# Nanobody design against a Lachnospiraceae GNAT family acetyltransferase

This site on a GNAT family acetyltransferase from Lachnospiraceae posed a problem of mixed chemistry: acidic and basic side chains lay close together among aromatic surfaces and exposed backbone, so a group that suited one neighbor could repel another. Nothing was measured in a laboratory; the structures were predicted, and each outcome was judged from the computed interface.

Target sequence: MRVVLKPVERDDITDKVMARFEQPQTTYYFITNGDEEVGVIRIVDKKDGSRKRISPIWVMSEYRNKGYARQAILEAERVYGANDWCLETILQEKGNLHLYESLGYHQTGRIDKINDRMDIVYYEKD

Starting nanobody: QVQLQESGGGLVQAGGSLRLSCTVSGRTDNIIEMGWFRQAAGKGREFVAAMDVATGRTYHTDSVKGRFTISKDSAKNTMYLQMNSLKPEDTAVYYCAHLTVERIGGRLKLVINWGQGTQVTVSS

In silico complex, binder last:
Amino acid sequence: MRVVLKPVERDDITDKVMARFEQPQTTYYFITNGDEEVGVIRIVDKKDGSRKRISPIWVMSEYRNKGYARQAILEAERVYGANDWCLETILQEKGNLHLYESLGYHQTGRIDKINDRMDIVYYEKD
Amino acid sequence: QVQLQESGGGLVQAGGSLRLSCTVSGRTDNIIEMGWFRQAAGKGREFVAAMDVATGRTYHTDSVKGRFTISKDSAKNTMYLQMNSLKPEDTAVYYCAHLTVERIGGRLKLVINWGQGTQVTVSS
């Protein structure tokens, strides 16, 4: 099976008020496998020397732990280039940490404490 | 179906603070982003702040940076907007919003869900 990133179009959004979706350099994609749409990934590429960013990646609960997030990231890297990425994730979500580290991302050491159950950790890939 | 209820609005003097709350009921596992918008009388609805649910990353419009802070308490299904150093120009109806991923007609759609709004009035 082959994961493909399909751009979210205006017809895929039920309300056009949200200016965030119309920001340049930002693209939402559906994560697809054949006829199945299994999640969403958002990619920011400002093309100003800053790193490309994944923020966020989300897989529907019934499709989790099947490799879809991994394959979505690999496909994003194929399309946008494999170098100069960043992302952040919630420290308490251990599976996500393992996923990013296995794909060559490393923690920067920055941690933002949000509440008792939520710390934000930052990753980069050169 | 996601239902959103704002609270915490009111009248406050310039320089004061308010904390808005938005409580969600219904399905919550498909919410990918949450945020706040505002609408002043006679104007369009404008973006204030948002948070990516999976990452916790926050975004704020320039006019509120350093004064407003978006946060959440997942145990209570509640989002907050802490508004400090309020100015008369912050006077508006504030709406919470959630972006959900829903399957409609066999296709995934991104759906924006709105609350009913809460009035914030900042007097001189």

Numbering is sequential along each chain and follows no antibody scheme. In the starting model, the binder's CDR1 lay against target W58, CDR2 faced target R20, R42, R53 and E88, and CDR3 reached target D12, T14, F30 and E37. All edits were to the binder, and each design was built on and compared with the incumbent, the best design up to that point.

Design 1. D52Y, V101M and K109H together were strongly disfavored by the calculation. Y52 replaced salt bridges to target R20 and R42 with hydrogen bonds and packing, M101 added contact with target M60, and H109 lost the salt bridge to target D12 and the hydrogen bond to target D11. Crowding at 52 or the losses at 109 may have been responsible.

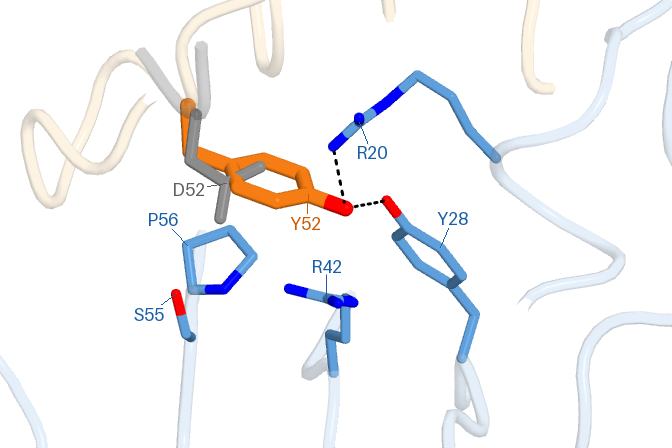
D52Y beside target R20, Y28 and R42, with the old side chain gray, the new one orange and target residues blue. Each close-up shows one of several predicted models, with close polar atoms joined by dashes; the text follows the consensus of the predictions, so the two can differ.

Design 2. The calculation strongly disfavored N30F, L110V and V111Y. F30 kept target W58 and reached target M60. V110 retained backbone hydrogen bonds with target D12 and T14 but traded packing on target V8, I13 and Y28 for target F30, while Y111 only grazed target T14. Valine may have been too short to fill the leucine's place.

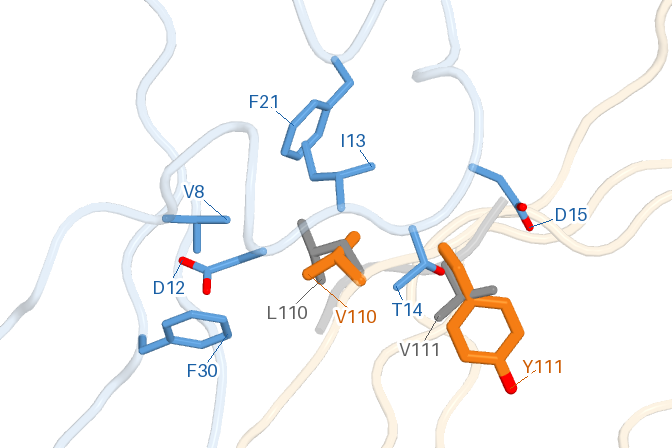
L110V and V111Y near target V8, I13, T14 and F30.

Design 3. D52N alone made little difference. Asparagine kept the hydrogen bond to target S55 and met target P56, while the salt bridges to target R20 and R42 disappeared. The negative charge thus appeared dispensable, but the starting design remained the incumbent.

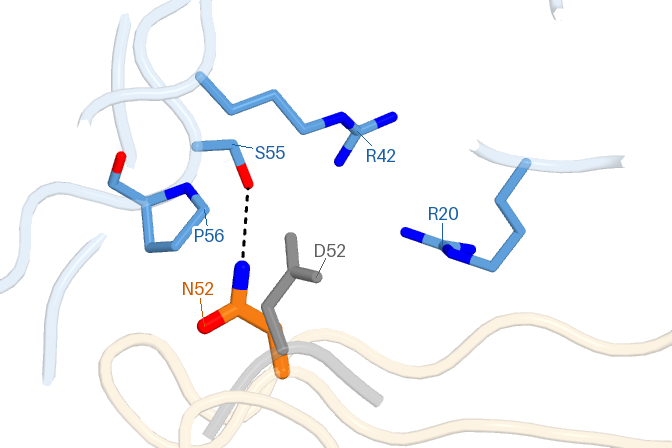
D52N among target R20, R42, S55 and P56.

Design 4. L99F, L108R and K109E were heavily disfavored. The original residues had contacted target F21, the target's F30 and M60 patch, and target D12, respectively. The new complex could not be placed reliably, so its contacts offered no explanation, although a charge on a nonpolar patch and an acid beside an acid were plausible liabilities.

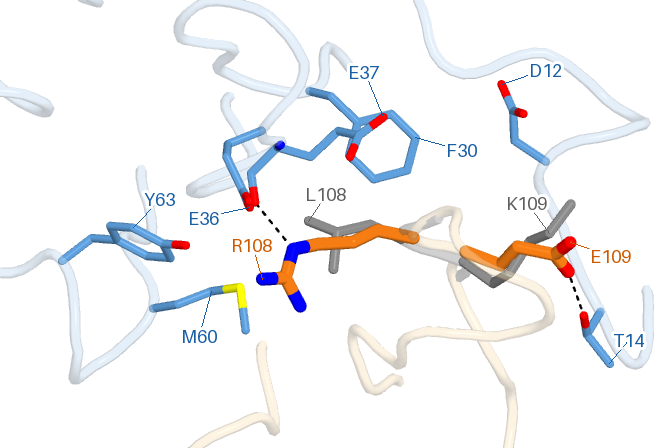
L108R and K109E with target D12, F30, E37 and M60.

Design 5. Combining N30V, R57E and L108N gave a strongly disfavored design. V30 drew away from target W58. E57 gained a salt bridge to target R53 but put its charge near target E88, the arginine's former partner. N108 lost the leucine's packing on target F30 and M60. Either the repulsion or the lost nonpolar contact could have mattered.

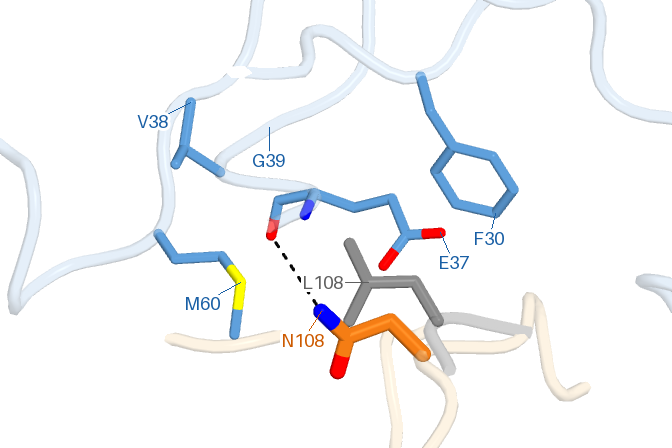
L108N beside target F30, E37 and M60.

Design 6. N30L, R103W and L108Y were also strongly disfavored. L30 made little contact with target W58, and W103 lost the hydrogen bond to the target E37 backbone without finding another partner. Y108 still covered target F30 and M60 but lost its backbone hydrogen bond to target E37. Binder R107's salt bridge to that glutamate also vanished, suggesting a loosened CDR3.

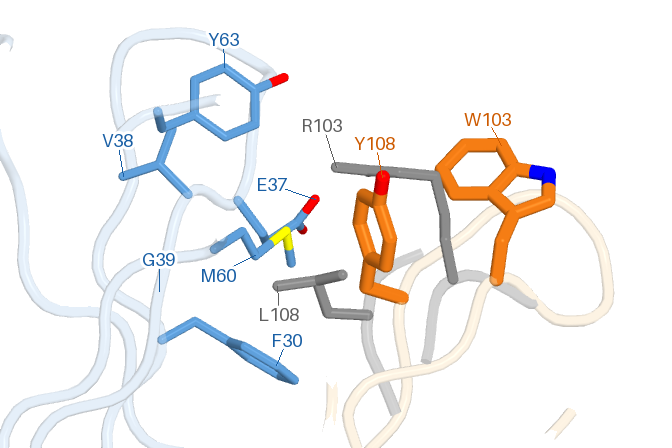
L108Y and R103W near target F30, E37, M60 and Y63.

Design 7. N30F by itself was neither favored nor disfavored, and was not kept. Phenylalanine rested on target W58 as asparagine had. This tolerance pointed to the edits at 110 and 111 as the likelier trouble in design 2.

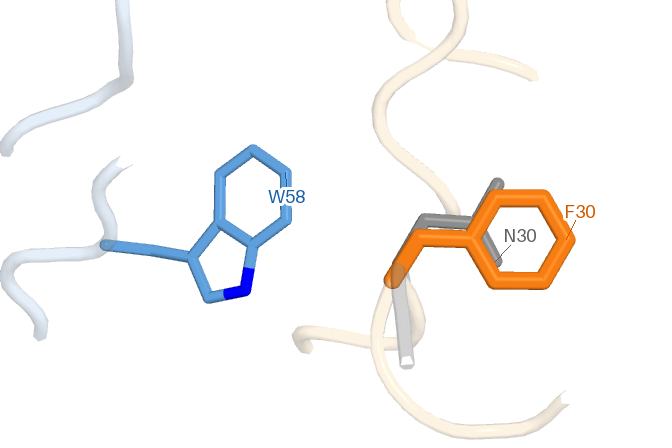
N30F beside target W58.

Design 8. D29Y, G56S and I112D came out about level with the incumbent, which stayed. Y29 lost a backbone hydrogen bond to target W58, and position 56 remained marginal to the interface. D112 kept contact with target M18 while placing like charge near target D15, at no evident net cost.

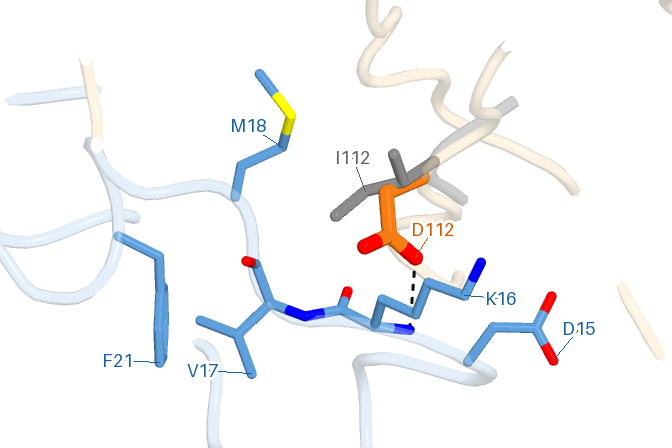
I112D near target D15, M18 and F21.

Design 9. L108G was disfavored by the calculation. Glycine gave up the packing on target F30, E37 and M60 and the backbone hydrogen bond to target E37. As a lone edit, it supported a role for the leucine, probably in covering this patch and steadying the loop.

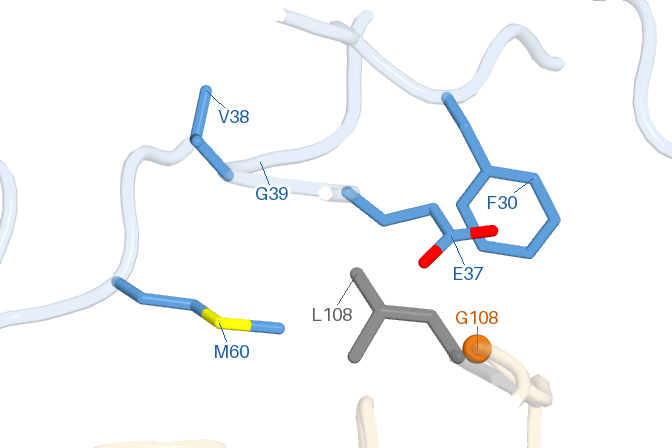
L108G beside target F30, E37 and M60.

Design 10. The calculation favored I112T, and this design became the incumbent. Threonine preserved packing on target D15 and M18 and added a backbone hydrogen bond to target T14, while binder R103 gained contact with target M60. A smaller, more polar side chain may have let the backbone settle against the target loop.

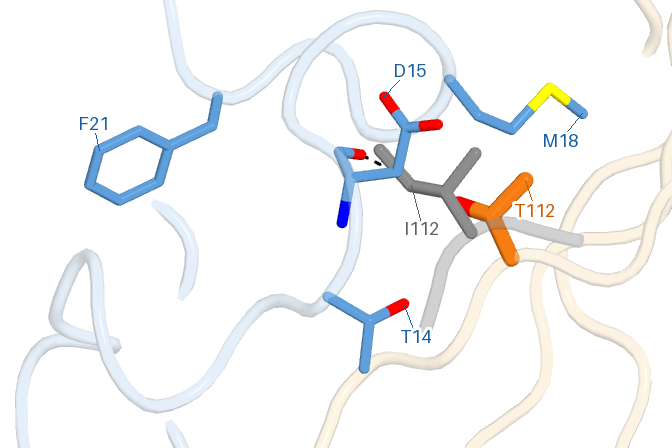
I112T with target T14, D15, M18 and F21.

Design 11. D29L, E33R and T112L were disfavored as a set. L29 left the interface, and L112 lost the backbone hydrogen bond to target T14. R33 hydrogen-bonded to the target F21 backbone but forfeited the salt bridge to target R20 and sat near target R42. The charge reversal probably suited this basic region poorly, though it was never tested alone.

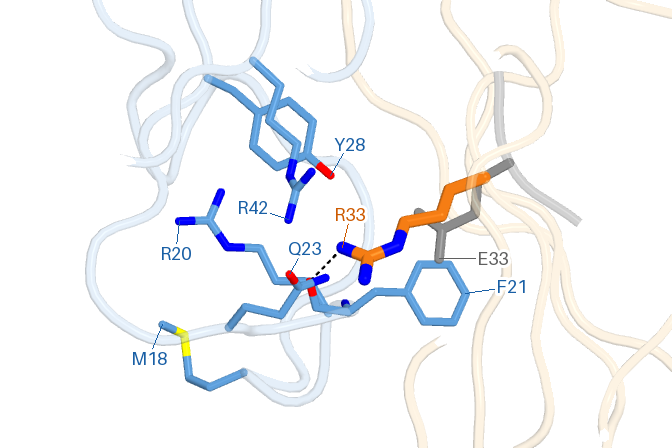
E33R among target R20, F21, Y28 and R42.

Design 12. D52N, A54F and R57Y were favored, and all joined I112T in the incumbent. N52 hydrogen-bonded to target S55 and E88, and F54 lay against target P56 and W58, whereas alanine had scarcely reached the target. Y57 gave up the salt bridge to target E88 but kept the packing, and replaced a like-charge approach to target R53 with a hydrogen bond. Added burial and relieved repulsion could both have contributed.

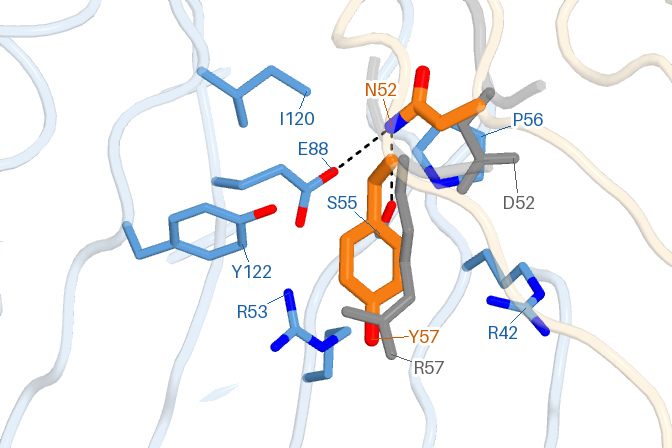
R57Y and D52N near target R53, S55, P56 and E88.

Design 13. The single edit Y57H was strongly disfavored. Histidine hydrogen-bonded to target E88 but lost both the hydrogen bond and the packing with target R53, and CDR1 contacts shifted as well. The longer tyrosine seemed better able to span these oppositely charged residues.

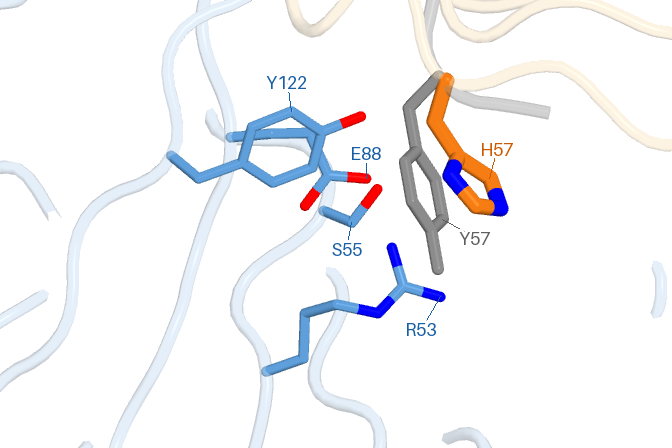
Y57H beside target R53, S55, E88 and Y122.

Design 14. With V101A, the calculation showed no real preference, and valine stayed. Alanine lost target V40 but still met target W58. New contacts from binder R103 to target E37 and M60 may have offset the loss.

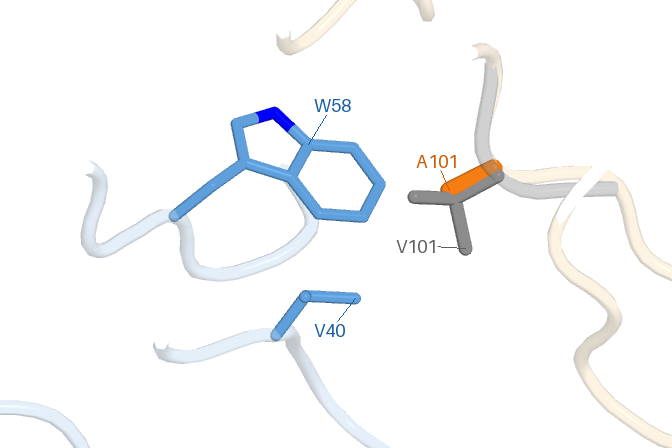
V101A with target V40 and W58.

Design 15. V53A, T58P and K109R were favored by the calculation and carried into the incumbent. Neither position 53 nor 58 contacted the target steadily, before or after. R109 kept the hydrogen bond to the target D11 backbone and packing on target D12, but lost the salt bridge. Although binder D29 regained its backbone hydrogen bond to target W58, the contacts did not clearly explain the gain.

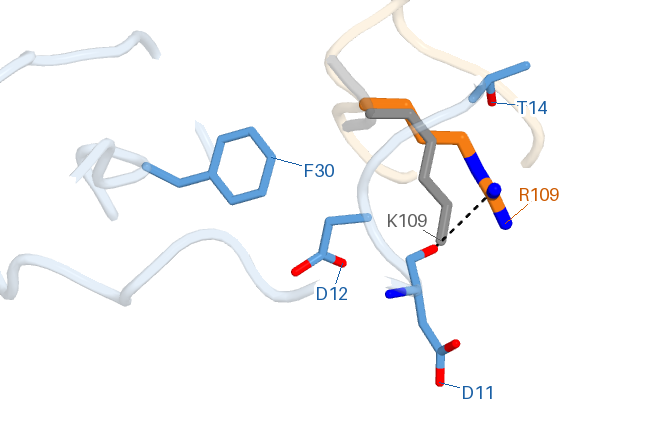
K109R near target D11, D12, T14 and F30.

Design 16. R103M left the prediction essentially unchanged and was not adopted. Methionine stayed against target M60 without the hydrogen bond to the target E37 backbone, suggesting that a long, flexible side chain sufficed here.

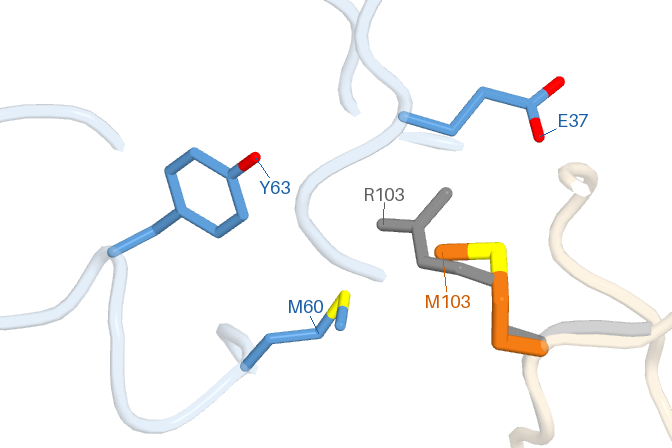
R103M beside target E37, M60 and Y63.

Design 17. Y57R, V101N and L110F were disfavored by a wide margin. R57 recovered the salt bridge to target E88 but again brought positive charge near target R53, and it lost target Y122. N101 lost target V40. F110 added packing on target I13, F30 and V40, which did not rescue the combination; its own effect remained unknown.

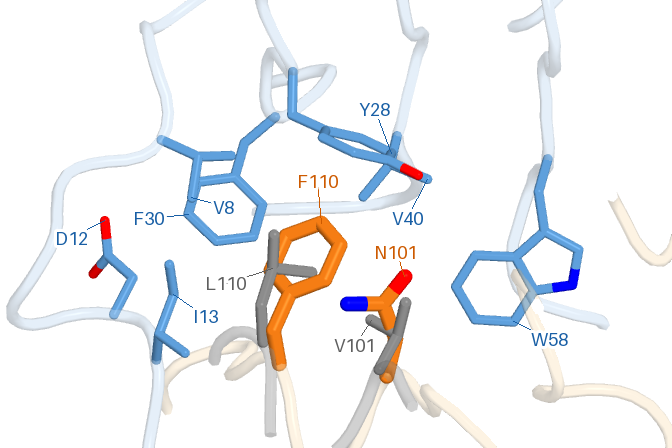
L110F and V101N among target V8, I13, Y28, F30, V40 and W58.

Design 15 was the best overall and was strongly favored over the start, with a confidently predicted interface. It carried D52N, V53A, A54F, R57Y, T58P, K109R and I112T.

Final nanobody: QVQLQESGGGLVQAGGSLRLSCTVSGRTDNIIEMGWFRQAAGKGREFVAAMNAFTGYPYHTDSVKGRFTISKDSAKNTMYLQMNSLKPEDTAVYYCAHLTVERIGGRLRLVTNWGQGTQVTVSS

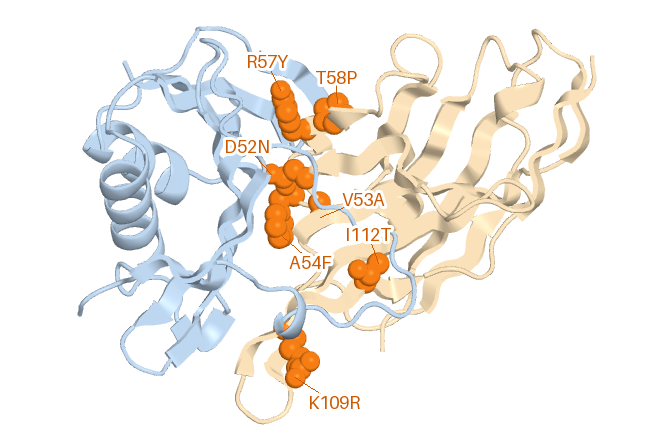
The whole final complex, with the target pale blue, the binder pale orange and side chains that differ from the start as orange spheres.

The predictions favored a binder anchored through CDR2 and CDR3. Single edits gave the clearest support to tyrosine at 57, spanning target R53 and E88; leucine at 108, covering target F30 and M60; and threonine at 112, with its backbone paired to target T14. Grouped edits more tentatively supported asparagine at 52, an aromatic ring at 54 against target P56 and W58, an acid at 33 near the target's arginines, a long basic residue at 109, and leucine at 110 against target V8 and Y28.

The predictions tolerated binder phenylalanine at 30, alanine at 101 and methionine at 103. They argued most directly against histidine at 57 and glycine at 108 and, less certainly, against polar or charged residues at 108, a shorter side chain at 110, and charge reversal at 33 or 109.